An isoleucine on one of the target's helices lies at the heart of this binding site, where all three CDR loops of the starting nanobody meet it. The target is a VapC family toxin from a type II toxin-antitoxin system of a Nitrososphaerota archaeon. Every structure and every effect on binding described here is computed, not measured.

Target sequence: MPYLLDASALLNIIISRGQKALDVVRGHFVLDLTSYEAGNTLWRLSVLQNKLTIEAVDSTLGVLTKLMEQTKEMNVRNMDLVSIMNVARNERTTFYDSAYIAAAKDRKLTLVTDDGRLSKAASKYVEVRGSAEL

Starting nanobody: QVQLVESGGRLVQTGGSLRLSCAASGDISKILHMGWFRQAPGKEREFVAAINSIFGGTYYADSVAGRFTISRDNAKNTVALQMNSLKPEDTAIYYCAATVGLGDYREPDYWGQGTQVTVSS

Modelled complex:
Amino acid sequence: MPYLLDASALLNIIISRGQKALDVVRGHFVLDLTSYEAGNTLWRLSVLQNKLTIEAVDSTLGVLTKLMEQTKEMNVRNMDLVSIMNVARNERTTFYDSAYIAAAKDRKLTLVTDDGRLSKAASKYVEVRGSAEL
Amino acid sequence: QVQLVESGGRLVQTGGSLRLSCAASGDISKILHMGWFRQAPGKEREFVAAINSIFGGTYYADSVAGRFTISRDNAKNTVALQMNSLKPEDTAIYYCAATVGLGDYREPDYWGQGTQVTVSS
């Protein structure tokens, strides 16, 4: 039973499980934007906030690269952009977060996220879980 | 080169509460997770709880979820385990554990000496 993972869930799984993250996420879905979100989060944590060493960032990116090869990617170009905007408008969420909601709803997938705002908005449309439940 | 020192284990009655503490010292800059395992007499050591220092994510064994709470003071490199609604089945030696670098919190790299928790009926 595949899930849709956002960047917050994906990064928490990587940090929590290391190489075993591959076994946790194999066969699940991500969006085409997920790797950009994950990269930007790592940049913010290391460069702006000094919470991660360069070594930790590089190791996390190594696992992320392997995970992207083992997950299924859904692309925004294959989605109804107006429908995504309607969700964003209704829930007062970002277009990026609304893309996750719309994708999960369209494919009837459980969304896995550790972002509290996305979790609250998405729960009106789909089943939601945190990464620790995997 | 990481040292973990537990404290707080003692005898308590069923239904009671207890707080364990663990302090990390030594080469602590690479610690990404700290947590607790326990070993009851005649049983294998089992995972109890963990917390990561980066995202603050917490993880619990099903047997303790809702009753135990893990917290971390990153400035002091300490973790605490608040244990409420204690049961005789919680009787065990509780071990503090740490994972350095990108690793699985269920397979820690360092262990403390352990602290005994005994829950009487």
């Amino acid at each position: 039973m595949p899930y849709l993972l956002d960047a917050s869930a994906l990064l928490n799984i990587i940090i929590s499980r290391g190489q075993k993250a591959l076994d946790v996420v194999r066969g699940h879905f991500v969006l085409d934007l997920t790797s950009y979100e994950a990269g930007n989060t790592l940049w913010r944590l290391s460069v702006l906030q000094n919470k991660l060493t360069i070594e930790a960032v590089d190791s996390t990116l190594g696992v992320l690269t392997k995970l992207m090869e083992q997950t299924k990617e859904m692309n925004v170009r294959n989605m109804d952009l107006v429908s995504i905007m309607n969700v964003a408008r209704n829930e007062r969420t970002t277009f990026y977060d609304s893309a996750y909601i719309a994708a999960a709803k369209d494919r009837k997938l459980t969304l896995v996220t550790d972002d509290g705002r996305l979790s609250k908005a998405a729960s009106k449309y789909v089943e939601v879980r945190g990464s620790a439940e995997l | 080169q990481v040292q973990l020192v537990e404290s707080g284990g003692r005898l308590v009655q069923t239904g009671g509460s207890l707080r364990l503490s663990c302090a990390a010292s030594g080469d602590i800059s690479k610690i990404l997770h700290m947590g607790w395992f326990r070993q009851a007499p005649g049983k294998e050591r089992e995972f109890v709880a963990a917390i990561n220092s980066i995202f603050g994510g917490t993880y619990y064994a099903d047997s303790v979820a809702g009753r135990f709470t893990i917290s971390r003071d990153n400035a002091k490199n300490t973790v605490a385990l608040q244990m409420n609604s204690l049961k005789p089945e919680d009787t065990a030696i509780y071990y503090c554990a740490a994972t350095v670098g990108l690793g699985d919190y269920r397979e820690p790299d360092y262990w403390g000496q352990g602290t005994q928790v005994t829950v009487s009926s």

Numbering runs sequentially along each chain rather than following an antibody scheme. All replacements are in the binder, and each mutant is made from, and compared with, the best design so far.

What does p.Leu102His do in CDR3, where the leucine packs against target Ile14, Ile15, Ser59 and Thr60?

Prediction: The mutant ranks worse and cannot be placed reliably on the target. A polar ring probably suits this partly hydrophobic patch less well than leucine.

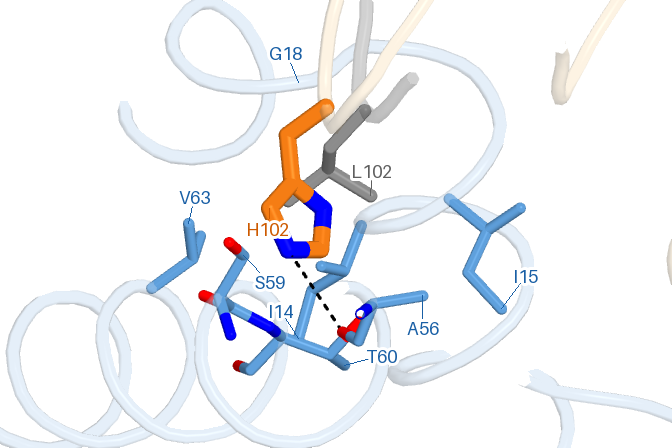
The p.Leu102His site with target Ile14, Ile15, Ser59 and Thr60, showing the old side chain in gray, the new one in orange and target residues in blue. Here and below, any dashes link polar atoms that lie close in one sampled model; some don't hold up in repeat predictions, and the text doesn't count them.

In CDR3, Gly103 grazes target Ile15 through Gly18, while Tyr105 rests on target Ser16 and Arg17 and forms a backbone-to-backbone hydrogen bond with Ser16. How does p.Gly103Glu/p.Tyr105Thr fare?

Prediction: It is expected to reduce affinity, and no dependable pose emerges. Crowding at 103 or loss of the ring at 105 could be responsible.

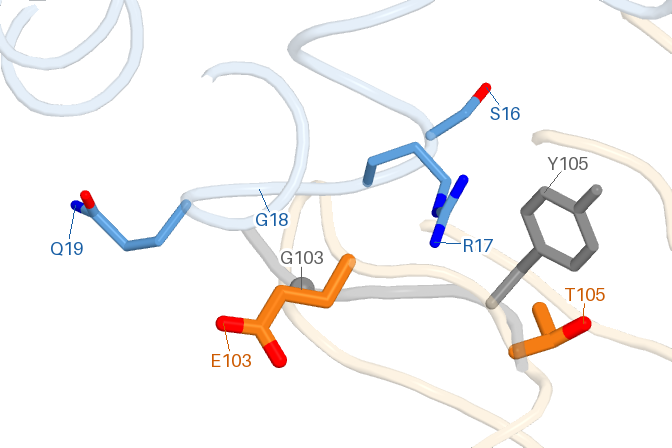
The p.Gly103Glu/p.Tyr105Thr sites with target Ser16, Arg17 and Gly18.

Tyr59 in CDR2 hydrogen-bonds to target Ser16 and packs against it and Ala132. What happens with p.Tyr59Val/p.Gly103Tyr, which also enlarges the lightly touching glycine?

Prediction: The pair is inferior by the score, with an uncertain pose. Valine cannot make tyrosine's side-chain hydrogen bond, and a ring at 103 may not fit, but the effects cannot be separated.

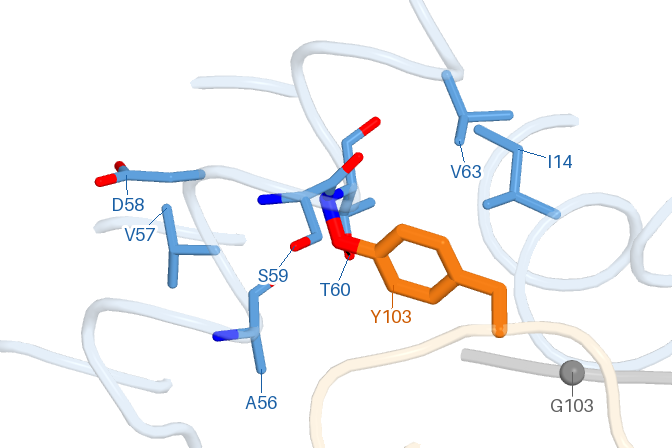
The p.Gly103Tyr site with target Ile14, Ala56, Ser59 and Thr60.

How does p.Tyr105Glu fare, putting an acid where the ring lies against target Ser16 and Arg17?

Prediction: It is predicted to bind more weakly and has no convincing pose. A possible attraction to arginine apparently does not make up for losing tyrosine.

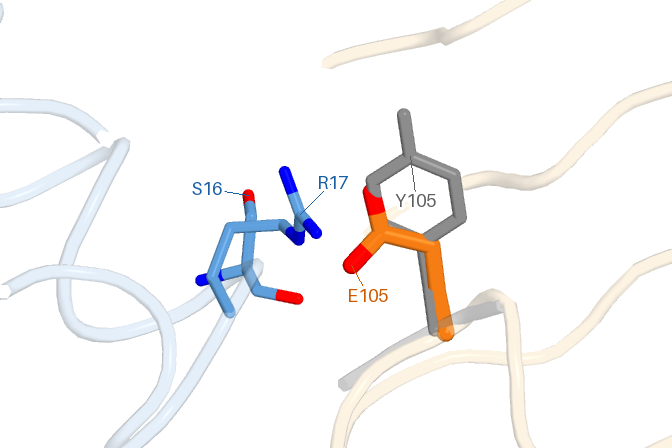
The p.Tyr105Glu site with target Ser16 and Arg17.

Phe55 in CDR2 sits against target Leu11, Asn12, Ile15 and Leu45. What is the effect of p.Phe55Val?

Prediction: The mutant ranks worse, and its placement is unreliable. Valine is hydrophobic too, but probably too short to cover this broad, mostly nonpolar patch.

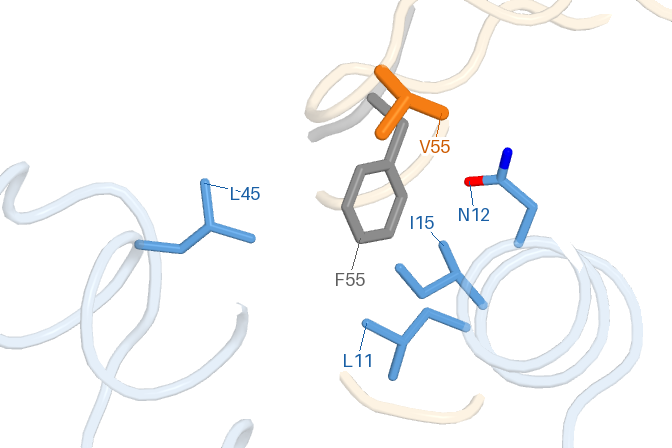
The p.Phe55Val site with target Leu11, Asn12, Ile15 and Leu45.

Ile54 in CDR2 packs against target Leu52, and Tyr105 against target Ser16 and Arg17. What follows from p.Ile54Thr/p.Tyr105Lys?

Prediction: Affinity is expected to fall, and the pose is unresolved. Threonine offers less nonpolar surface and lysine brings positive charge near an arginine, so either may contribute.

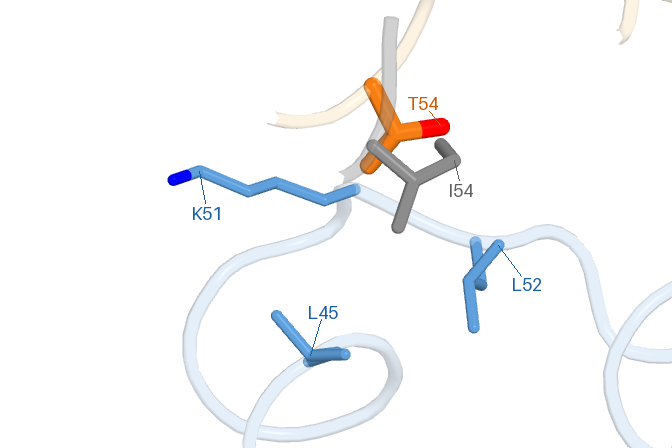
The p.Ile54Thr site with target Leu45, Lys51 and Leu52.

What does p.Gly103Leu do alone, at the position that skims target Ile15 through Gly18?

Prediction: It is inferior by the score and finds no trustworthy pose. Together with the glutamate and tyrosine mutants, this suggests that the loop needs glycine's small size or backbone freedom.

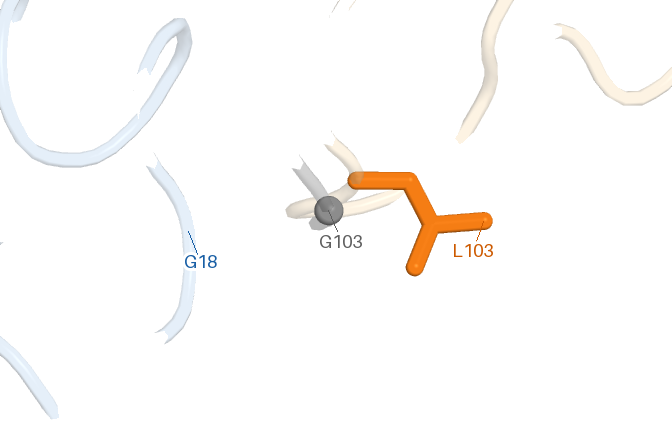
The p.Gly103Leu site with target Gly18.

How does p.Leu102Gly compare, removing the side chain that meets target Ile14, Ile15, Ser59 and Thr60?

Prediction: Weaker binding is predicted, with no settled pose. Glycine supplies no side-chain packing and histidine is more polar, so both results point to a need for nonpolar bulk.

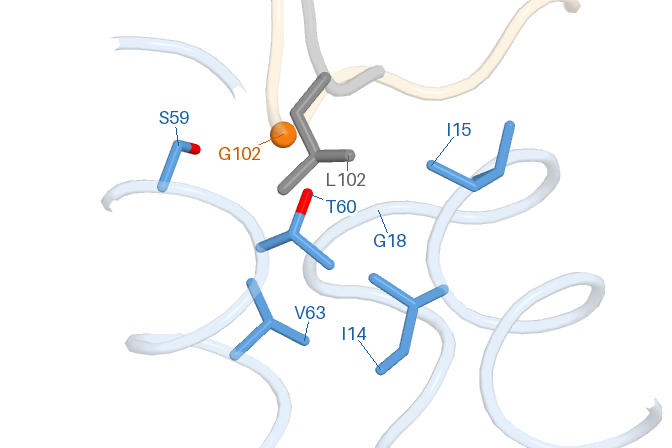
The p.Leu102Gly site with target Ile14, Ile15, Ser59 and Thr60.

What about p.Tyr105Phe, which removes only the hydroxyl from the ring beside target Ser16 and Arg17?

Prediction: This mutant ranks worse and also lacks a reliable pose. The contacts do not explain why, since phenylalanine could keep both the packing and the backbone bond. The starting interface may simply be easy to unsettle, and it remains the best design so far.

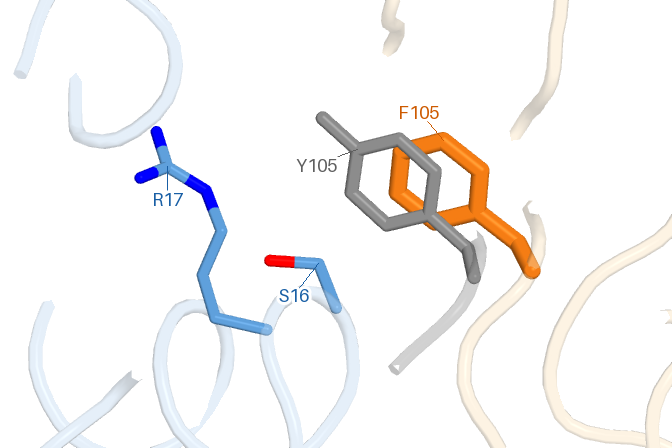
The p.Tyr105Phe site with target Ser16 and Arg17.

Ser29 in CDR1 makes no steady contact with the target. What does p.Ser29Leu do?

Prediction: It is expected to enhance affinity and is carried forward. Leu29 packs against target Lys51 and Thr53, probably extending the interface by meeting the nonpolar parts of those loop residues.

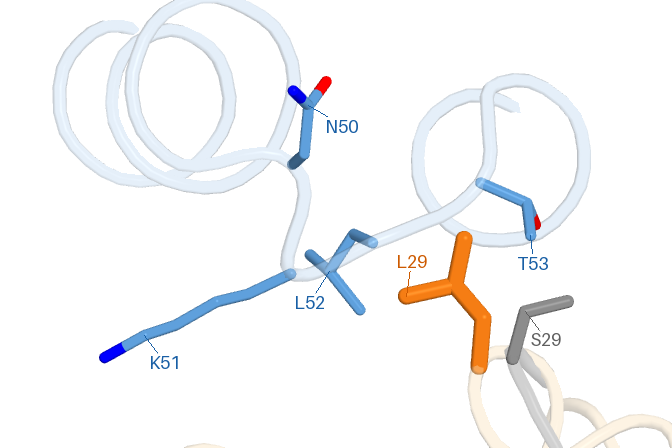
The p.Ser29Leu site with target Lys51, Leu52 and Thr53.

Neighboring Lys30 only brushes target Thr53. How does p.Lys30Arg fare?

Prediction: The ranking is essentially unchanged, and lysine stays. Arginine touches Thr53 just as lightly, so the two positive side chains seem interchangeable here.

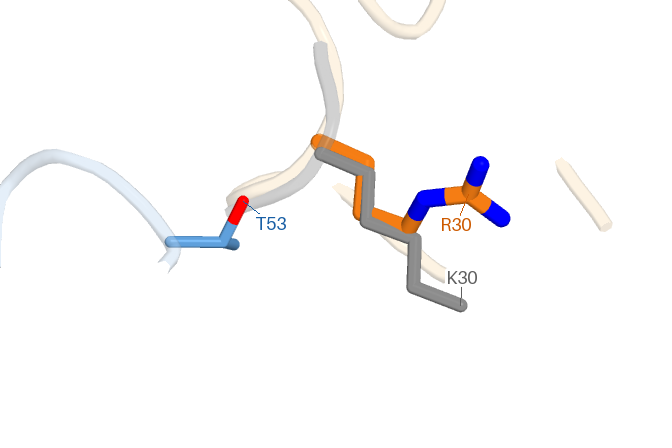
The p.Lys30Arg site with target Thr53.

Ile28, also in CDR1, has no lasting contact with the target. What is the effect of p.Ile28Thr?

Prediction: Affinity is expected to stay about the same, and the replacement is not kept. Threonine makes no steady contact either, which likely explains the indifference.

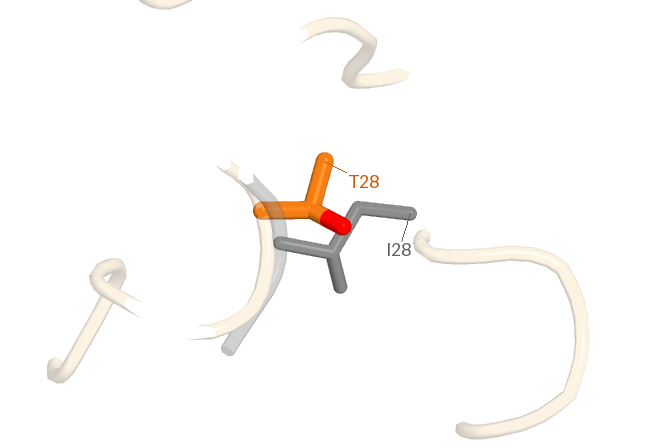
The p.Ile28Thr site, with no target residue close enough to be drawn.

In the best design so far, His33 in CDR1 packs against target Ile15 and Ser16 and hydrogen-bonds to the Ile15 backbone. What happens with p.His33Asn?

Prediction: The mutant is predicted to bind much more tightly and becomes the best design so far. Asn33 keeps the hydrogen bond but gives up the packing. Elsewhere, binder Ile54 reaches target Ile15, binder Gly103 forms a backbone-to-backbone hydrogen bond with target Gly18, and binder Arg106 packs against target Arg17, although binder Asp104 loses its salt bridge to target Lys20. The smaller side chain probably lets the surrounding loops settle closer.

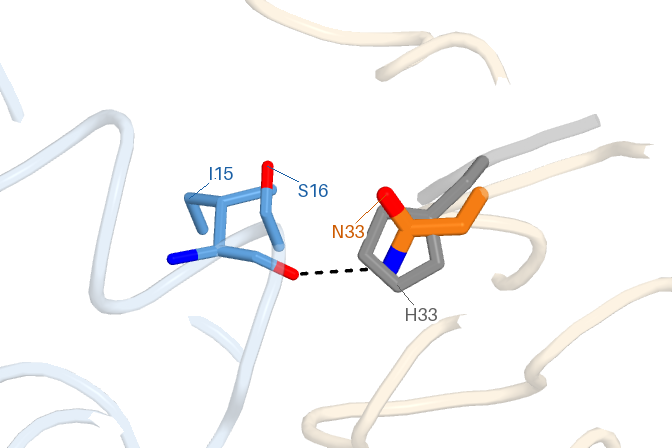
The p.His33Asn site with target Ile15 and Ser16.

In CDR1, Leu29 lies against target Lys51 and Thr53, and Leu32 against target Ile15. How does p.Leu29Gln/p.Leu32Glu compare?

Prediction: It ranks far worse, so both leucines stay. Gln29 makes no steady contact, while Glu32 still packs against Ile15. Lost packing at 29 and a charge against a hydrophobic residue are both plausible causes, and neither is isolated.

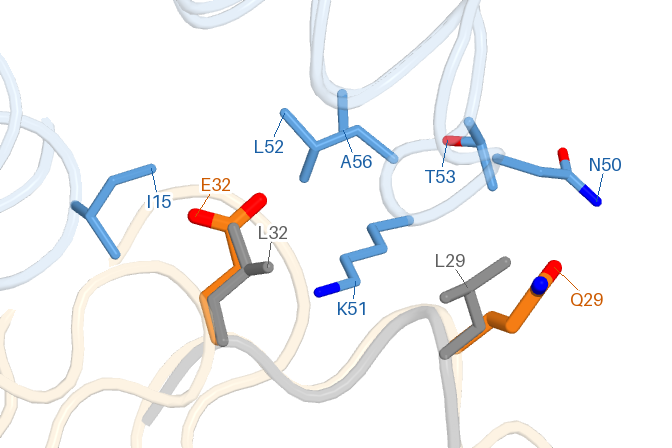
The p.Leu29Gln/p.Leu32Glu sites with target Ile15, Lys51 and Thr53.

With Asn33 in place, Lys30 still only grazes target Thr53. What does p.Lys30Arg do in this setting?

Prediction: The mutant is about level by the score and is not carried forward. Arg30 forms a salt bridge with target Glu55, and binder Asp104 regains its bridge to target Lys20. Such pairs may add little when they compete with surrounding water.

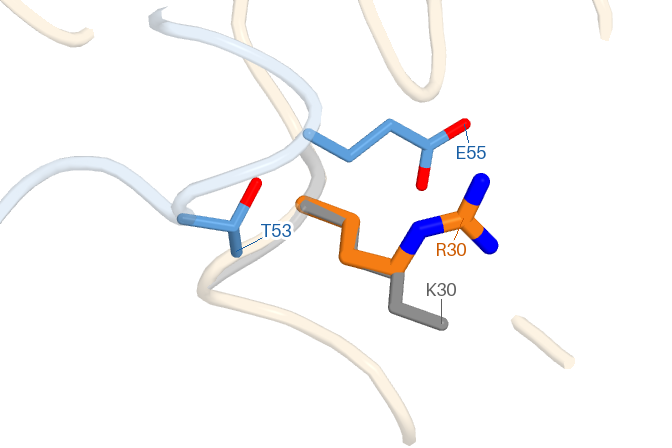
The p.Lys30Arg site with target Thr53 and Glu55.

Gly57 in CDR2 lightly touches target Asn12, and Asp109 in CDR3 has no steady target contact. What follows from p.Gly57Val/p.Asp109Asn?

Prediction: The pair is superior by the score, and both replacements are kept. Val57 packs against Asn12, while Asn109 remains out of steady contact. Binder Asp104 recovers its salt bridge to target Lys20, and binder Asn52 loses a hydrogen bond to target Asn12. The added packing is a plausible cause, but removing the charge at 109 may also matter.

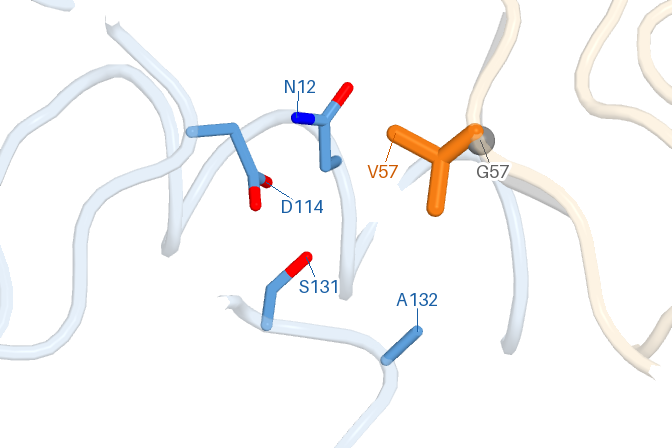
The p.Gly57Val site with target Asn12, Asp114, Ser131 and Ala132.

The best design overall carries p.Ser29Leu/p.His33Asn/p.Gly57Val/p.Asp109Asn. It ranks far better than the starting nanobody, and its interface is predicted with confidence.

Final nanobody: QVQLVESGGRLVQTGGSLRLSCAASGDILKILNMGWFRQAPGKEREFVAAINSIFGVTYYADSVAGRFTISRDNAKNTVALQMNSLKPEDTAIYYCAATVGLGDYREPNYWGQGTQVTVSS

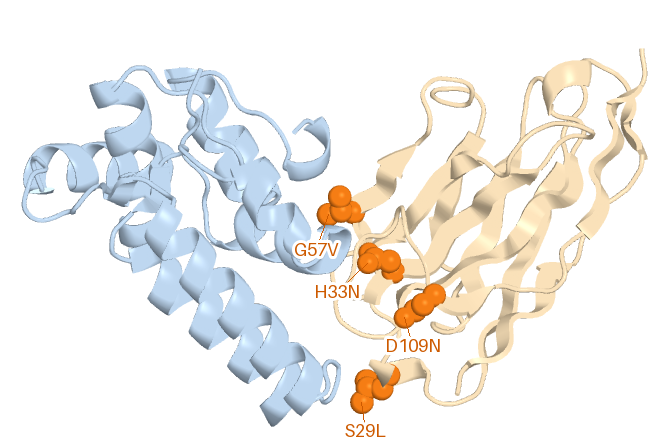
The whole final complex, with the target in pale blue, the binder in pale orange and side chains that differ from the start as orange spheres.

For this target, the predictions favor nonpolar packing around its Ile15, including a large ring at binder position 55 and leucine at 102. Binder Leu32 and Ile54 share that surface, though neither was replaced alone. At binder position 33, a compact hydrogen-bonding side chain is preferred to histidine. Leucine at 29 extends the interface to target Lys51 and Thr53, and valine at 57, tested only alongside Asn109, covers target Asn12.

Along target Ser16 through Lys20, the favored design keeps binder Gly103 and Tyr105 with their backbone hydrogen bonds, Tyr59 and Asn52 bonded to target Ser16, and the acidic Asp104 and Glu107 facing the target's positive charges. The predictions argue against adding bulk at binder position 103, replacing Tyr105, shrinking Phe55 or Leu102, putting histidine at 102, or making 29 and 32 polar together. The replacements tried at 28 and 30 make little predicted difference, even when one adds a salt bridge.